# Exploring replacements in a minibinder against a secreted Cytophagales protein

The target is a secreted protein from Cytophagales.

Target sequence: MMHPLVILYVWLLGAVPAPEAAPLPAARDICQLKGSVYVTDNPQEAHFRVYIEEYESSAKLLVYSEENRLFADQPGLWHFTDKPAFANFKIYLAESRAFADFTIAYTDVASFAGCR

Starting binder sequence: QSNAAMRRRLFTFFYFGLYVFLKRQGGSEEARALLEEFRQEAKQYLEQNPDASEAEVRAFFEQLKQRLERRVQ

Every structure and outcome here is a computed prediction, and none comes from measurement.

## 1. F16L

Up, down or flat: where does predicted binding go after F16L in the starting binder, the first template?

Result: Down, by a wide margin. In the template, F16 sits on the binder's first helix and rests against target S65 and Y106, both on strands. With leucine there, the binder has no reliably predicted position on the target, so its new contacts cannot be read.

Leucine is hydrophobic too, but smaller and without a flat ring, which suggests that this site needs more than a greasy side chain. The template keeps F16.

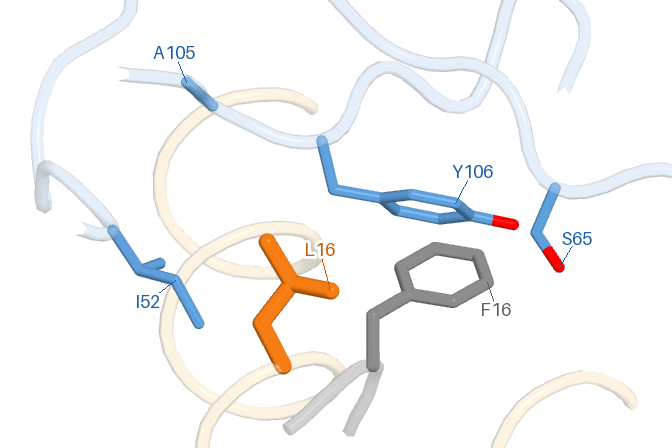
F16L beside target I52, S65, A105 and Y106, with the old side chain in gray, the new one in orange and the target's residues in blue. Here and below, any dashes link polar atoms that lie close in one sampled model; the text goes by what most predictions agree on, which may be fewer bonds.

## 2. R58E

Would you keep the R58E variant or drop it?

Result: Drop it; predicted binding suffers badly. R58, on the binder's third helix, forms a salt bridge with E54 in a target loop. After the replacement, no dependable model of the complex emerges.

The binder's own E54 already lies close to target E54. Reversing the charge at position 58 probably both removes an attraction and adds another acid to a cluster of like charges.

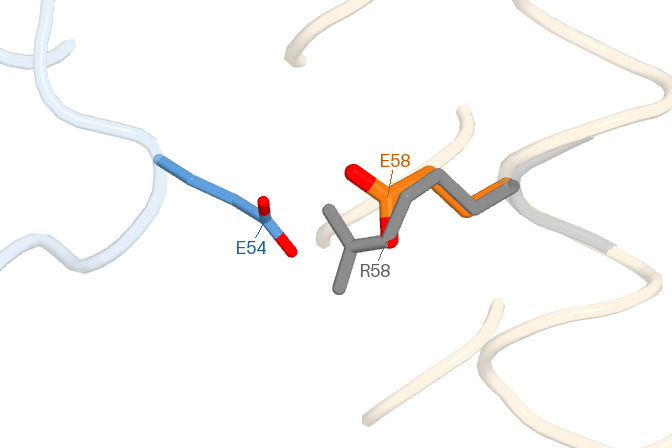
R58E near target E54, with the variant overlaid on the earlier design's pose.

## 3. R8F/F13L/F16S/R24Q

Should the R8F/F13L/F16S/R24Q variant bind the target worse than the template?

Result: Yes, it is predicted to bind far worse. All four positions lie on the binder's first helix. In the template, R8 pairs with target D108, F13 lies along target I52, E53 and E54, and F16 meets target S65 and Y106. Binder R24 touches target V39, hydrogen-bonds to its backbone and forms a salt bridge with target D41.

The variant gives up both positive charges and both original rings, and its placement becomes uncertain. The loss cannot be assigned to any one replacement, and none is kept.

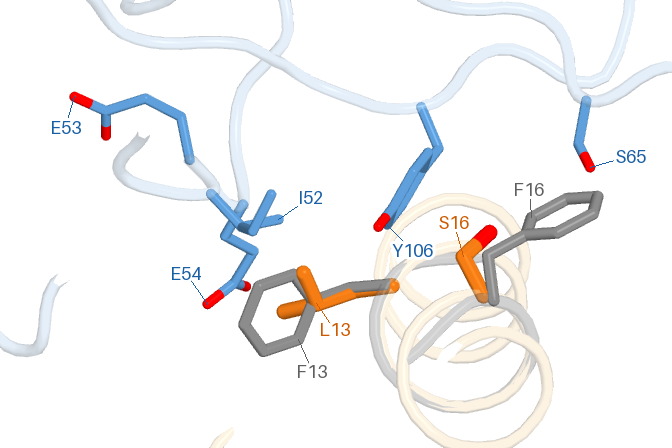
F16S and F13L, overlaid on the earlier design's pose, with target I52, E53, E54, S65 and Y106.

## 4. R8K

Is predicted binding up, down or flat after R8K?

Result: Down, and sharply. The template's R8, on the first helix, makes a salt bridge with D108 in a target loop. Lysine preserves the charge, yet the variant cannot be placed on the target with any assurance.

Arginine reaches farther and can offer a carboxylate paired hydrogen bonds, so its geometry may matter here. The contacts do not explain why the loss is so large. R8 stays.

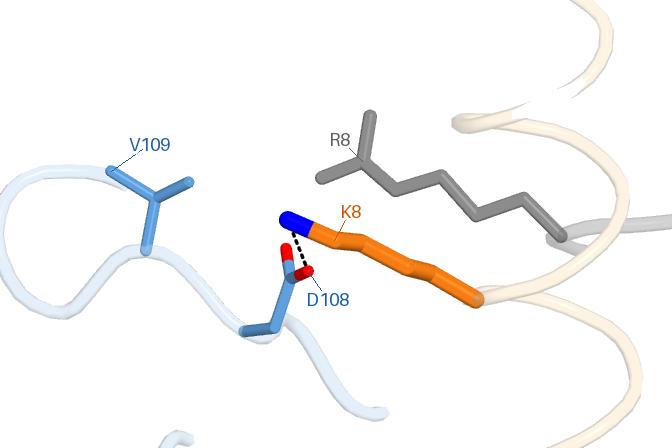
R8K with target D108 and V109.

## 5. T12N/F13Y/R32K/A33R

Keep or drop: what would you do with T12N/F13Y/R32K/A33R?

Result: Keep it; predicted binding improves. On the binder's first helix, N12 touches target Y106 as threonine does, and Y13 retains phenylalanine's contacts with target I52, E53 and E54. Positions 32 and 33, on the second helix, make no lasting contact with the target before or after.

The visible change is at binder F16, which leaves target S65 and picks up target I52, F80 and I104. A more hydrophobic seat for that ring could account for the gain, though no single replacement can take the credit. All four pass into the new template.

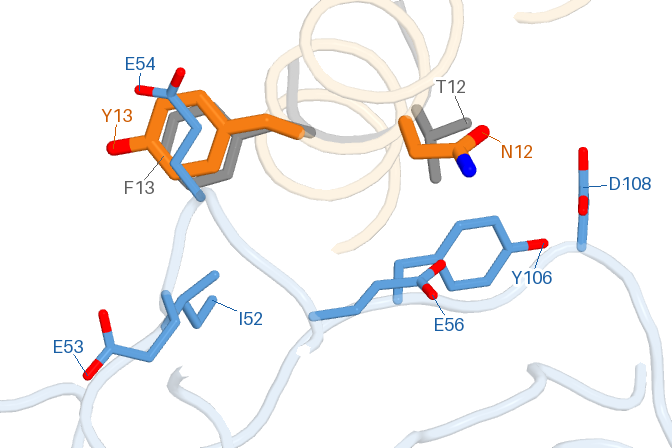
F13Y and T12N with target I52, E53, E54, E56, Y106 and D108.

## 6. G17L

Would you expect G17L to bind worse than the new template?

Result: No, it is expected to bind better. Glycine at this first-helix position has no side chain and no consistent contact with the target. Leucine reaches target I52, a strand residue already touched by binder Y13 and F16.

The likely benefit is an extension of that hydrophobic patch. Leucine also favors a helix more than glycine does, which may steady this part of the binder. L17 joins the template.

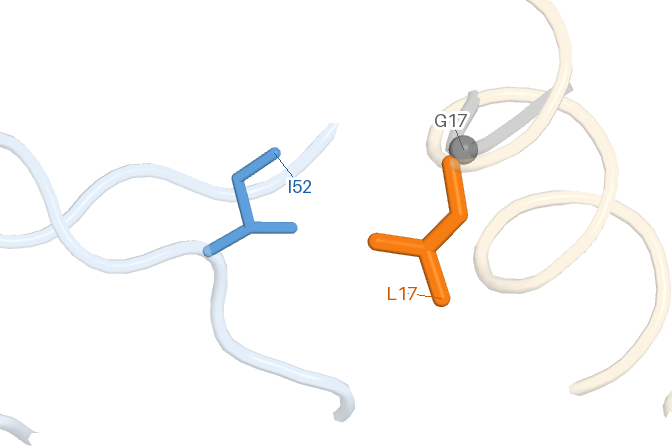
G17L with target I52.

## 7. F16L

Up, down or flat: how does predicted binding move when F16L is made in the current template?

Result: Down, a long way. In this template, F16 on the first helix nestles among target I52, V63, F80, I104 and Y106, all strand residues. Leucine holds on to I52 and Y106 but loses the others. Elsewhere, the hydrogen bond from binder R9 to target Y55 disappears.

The outcome matches variant 1, and this time the contacts suggest a cause: leucine seems unable to fill the space that the ring occupies. F16 is retained.

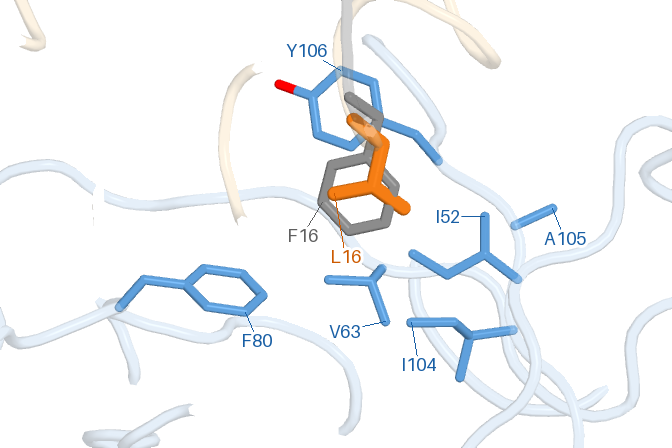
F16L with target I52, V63, F80, I104, A105 and Y106.

## 8. R8M

Is the R8M variant one to keep or one to drop?

Result: Drop it; predicted binding suffers. Methionine is long and flexible but uncharged. It cannot reproduce the salt bridge from the binder's first helix to target D108, and it finds no other steady partner.

Together with R8K, this points to a preference for arginine itself. The setback is smaller than with lysine, but the templates differ, so the two replacements cannot be ranked directly.

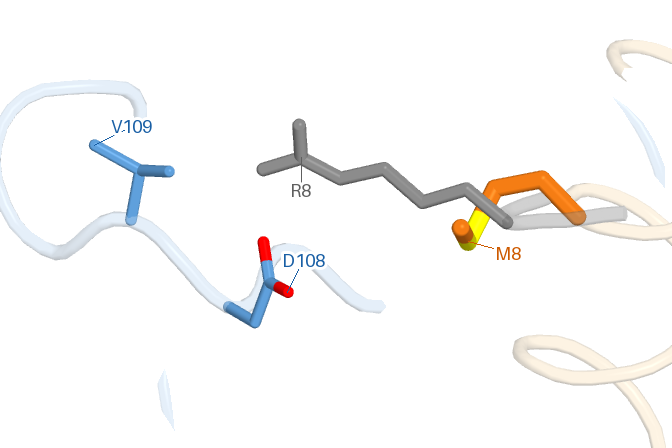
R8M with target D108 and V109.

## 9. Y19F

In choosing which designs to keep, should we expect Y19F to bind worse than the template?

Result: No, predicted binding is about the same. Y19, on the binder's first helix, lies against target S65, E67 and F80 and hydrogen-bonds to E67. Phenylalanine, lacking the hydroxyl, keeps S65 and F80 but lets go of E67. The salt bridge from binder K23 to target E67 goes as well.

These links to E67 appear to bring little net benefit, perhaps because water competes for them. With nothing gained, the template keeps Y19.

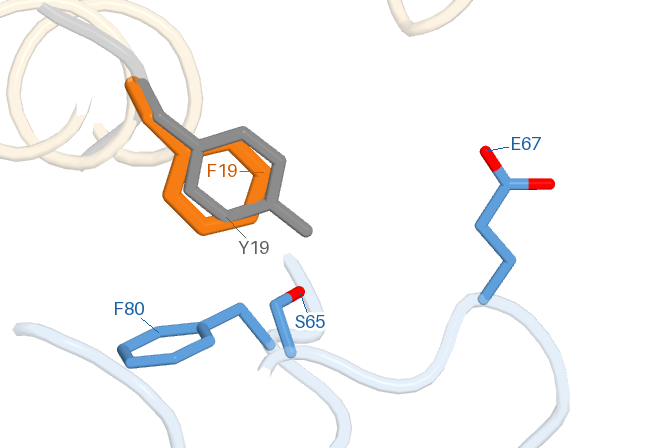
Y19F with target S65, E67 and F80.

## 10. V20S

Does V20S send predicted binding up or down, or leave it flat?

Result: Down, steeply. V20 on the binder's first helix sits against V39 and F80, hydrophobic residues on the target's strands. The serine variant yields no trustworthy bound arrangement.

Serine is smaller, and its hydroxyl is costly to bury without a hydrogen-bond partner. A plausible reading is that this spot needs enough nonpolar bulk to cover the target surface beneath it. V20 remains.

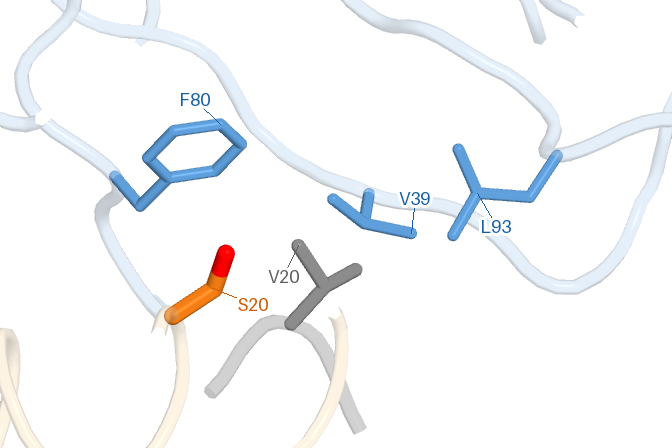
V20S with target V39, F80 and L93.

## 11. Y13N/F16Y/Y19R/G26S

Would you carry Y13N/F16Y/Y19R/G26S forward or drop it?

Result: Drop it; predicted binding falls heavily. On the template's first helix, Y13 covers target I52, E53 and E54, F16 fills the hydrophobic site around target V63 and I104, and Y19 meets target S65, E67 and F80. G26, in a binder loop, only grazes target D82.

The variant's position is too uncertain to show new contacts. Losing the ring at 13, burying a hydroxyl at 16 or bringing a charge to 19 could each hurt, and serine may constrain the loop, but these effects cannot be separated.

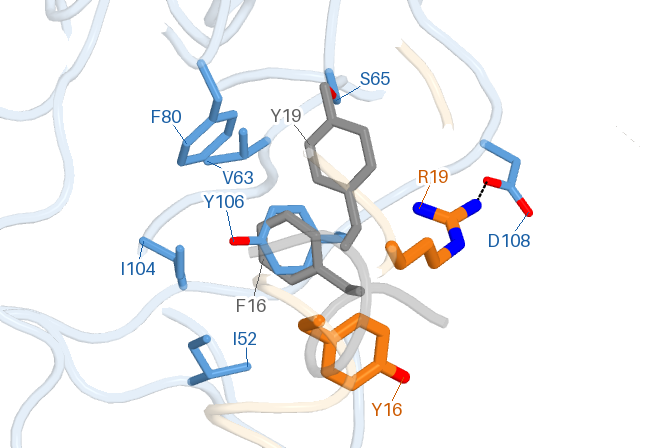
F16Y and Y19R with target I52, V63, S65, F80, I104, Y106 and D108.

## 12. R9M/L10K/Y19D/K23L

Is R9M/L10K/Y19D/K23L likely to bind the target worse than the template?

Result: Yes, far worse by prediction. These positions all belong to the binder's first helix. In the template, R9 forms a salt bridge with target E54 and a hydrogen bond with target Y55, while L10 leans on target E54. Binder Y19 and K23 both engage target E67 and F80.

No convincing complex is predicted for the variant. It removes the charges behind the R9 and K23 salt bridges and would put an aspartate near the acidic target E67. Any of these changes may contribute, and the template is unchanged.

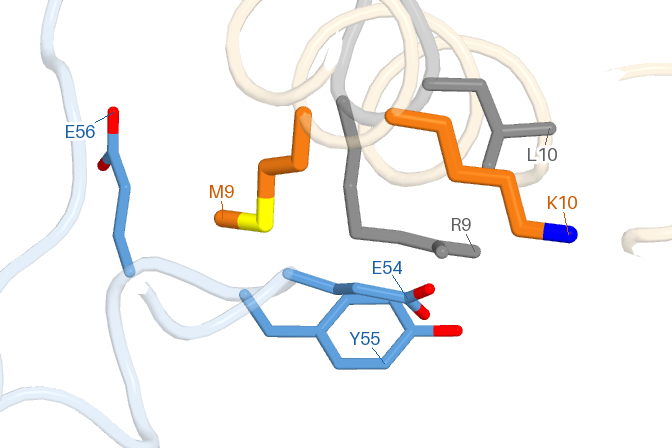
R9M and L10K with target E54, Y55 and E56.

## 13. F16L/Y19P/V20A/V57A

After F16L/Y19P/V20A/V57A, is predicted binding up, down or flat?

Result: Far down. F16, Y19 and V20 on the template's first helix all converge on target F80, whereas V57 on the third helix has no persistent target contact. How the variant would sit on the target is unresolved.

F16L alone causes a large predicted loss in this template, so it could be sufficient. Proline may also disrupt the helix, and alanine at 20 offers less nonpolar surface, but neither is tested alone. None of the four is adopted.

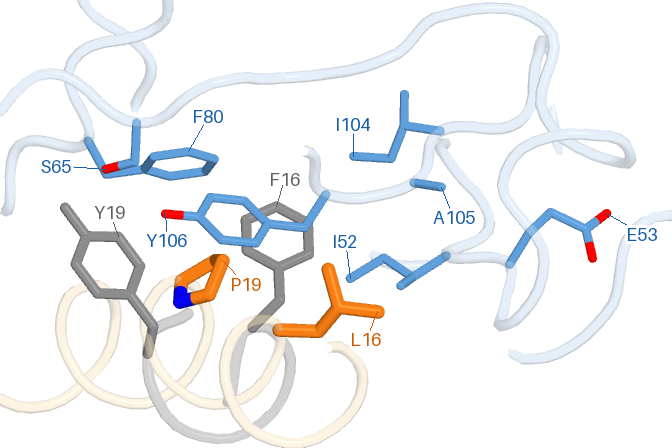
F16L and Y19P, superimposed on the earlier design's pose, with target I52, E53, S65, F80, I104, A105 and Y106.

## 14. F16W

Would you keep F16W or let it go?

Result: Let it go; predicted binding is much weaker. Tryptophan at this first-helix position still touches target I52, F80 and Y106 and adds S65, but it loses phenylalanine's contacts with target V63 and I104. Binder V20 also parts from target V39.

The larger ring system probably cannot settle into the same site and disturbs the packing beside it. With leucine also faring poorly, the site looks closely matched to phenylalanine's size and shape.

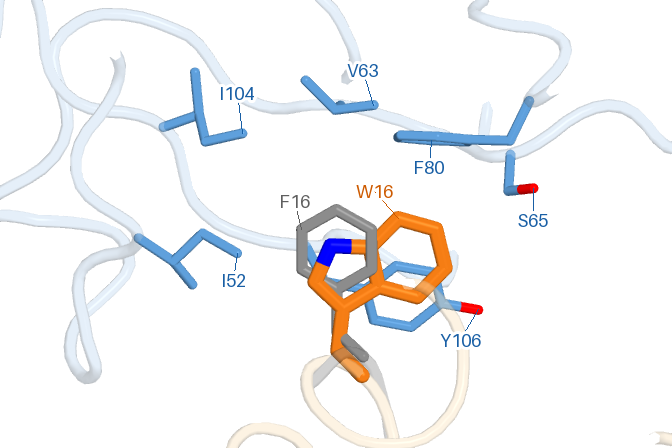
F16W with target I52, V63, S65, F80, I104 and Y106.

## 15. R9M

Should R9M on its own bind worse than the template?

Result: Yes, it is modelled to bind worse. From the binder's first helix, R9 lies along target E54 and Y55, forming a salt bridge with the former and a hydrogen bond with the latter. Methionine preserves only the packing against Y55.

The binder's E54 gains a hydrogen bond to target Y55, apparently too little to compensate. The positive charge seems valuable beside this acidic loop, and R9 stays in the template.

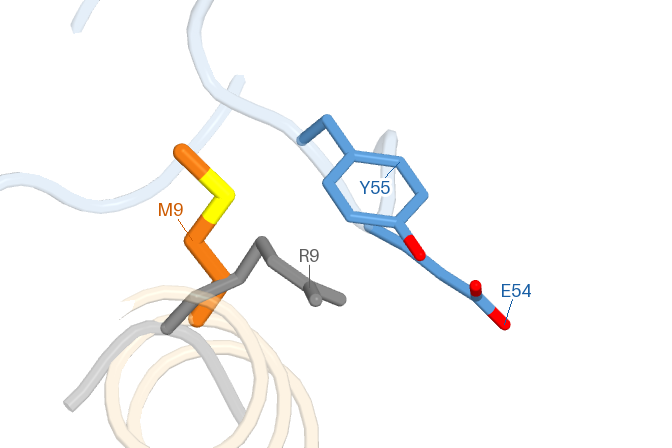
R9M with target E54 and Y55.

## 16. Y19L

Up, down or flat: what is predicted for binding after Y19L?

Result: Up. Leucine on the first helix keeps tyrosine's contacts with target S65 and F80 while giving up the contact and hydrogen bond with target E67. Nearby, binder F16 gains a contact with target A105.

Y19F also removes the hydroxyl and changes little, so that alone is unlikely to explain the gain. The more compact leucine may let F16 settle more closely, and unlike phenylalanine it leaves binder K23 paired with target E67. L19 is carried forward.

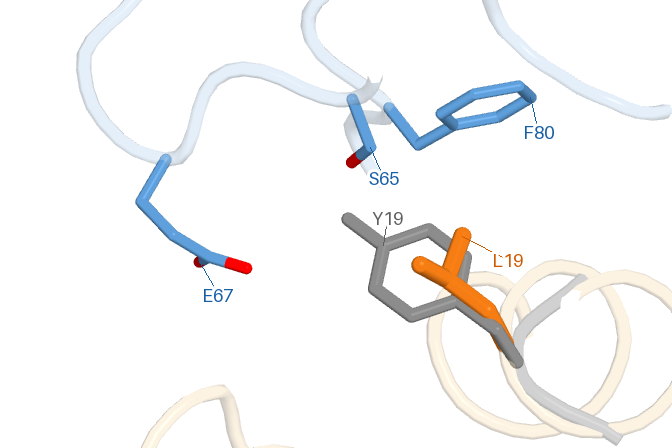
Y19L with target S65, E67 and F80.

## Which design comes out best?

The best design is variant 16, which carries T12N/F13Y/G17L/Y19L/R32K/A33R. It is predicted to bind far better than the starting binder, and its interface is modelled with confidence.

Final binder sequence: QSNAAMRRRLFNYFYFLLLVFLKRQGGSEEAKRLLEEFRQEAKQYLEQNPDASEAEVRAFFEQLKQRLERRVQ

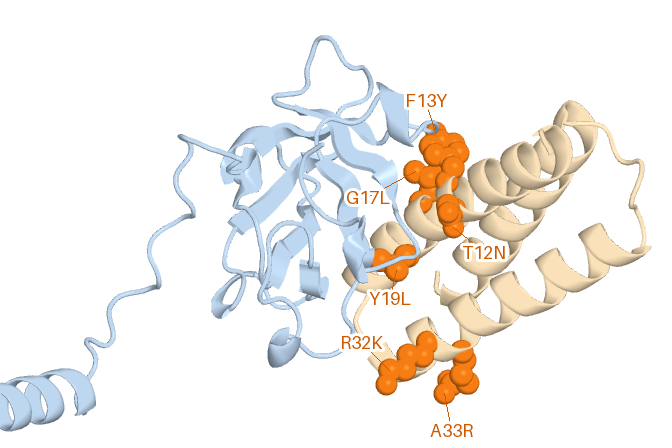
The whole final complex, with the target in pale blue, the binder in pale orange and the side chains that differ from the start as orange spheres.

## What does this target want from a binder?

The predictions favor a helix that lays a well-fitted hydrophobic face across the target's strands. At its center is binder F16, against target I52, V63, F80, I104, A105 and Y106. Around it they favor aliphatic side chains: L17 on target I52, L19 on target S65 and F80, and V20 on target F80. Binder Y13 covers target I52 through E54, while N12 and Y15 meet target Y106, though their individual contributions are untested.

Around that face, the predictions favor positive charges opposite the target's acidic loops. Single replacements support arginine at binder position 8, facing target D108, and at 9 and 58, facing target E54. Binder K23 and R24 pair with target E67 and D41 respectively, but are changed only in combination with other residues.

The changes to avoid, by these predictions, are leucine or tryptophan at binder position 16, glycine at 17, a small polar residue at 20, lysine at 8, methionine at 8 or 9, and an acid at 58. The hydrogen bond from position 19 appears dispensable, and a compact nonpolar side chain is favored there.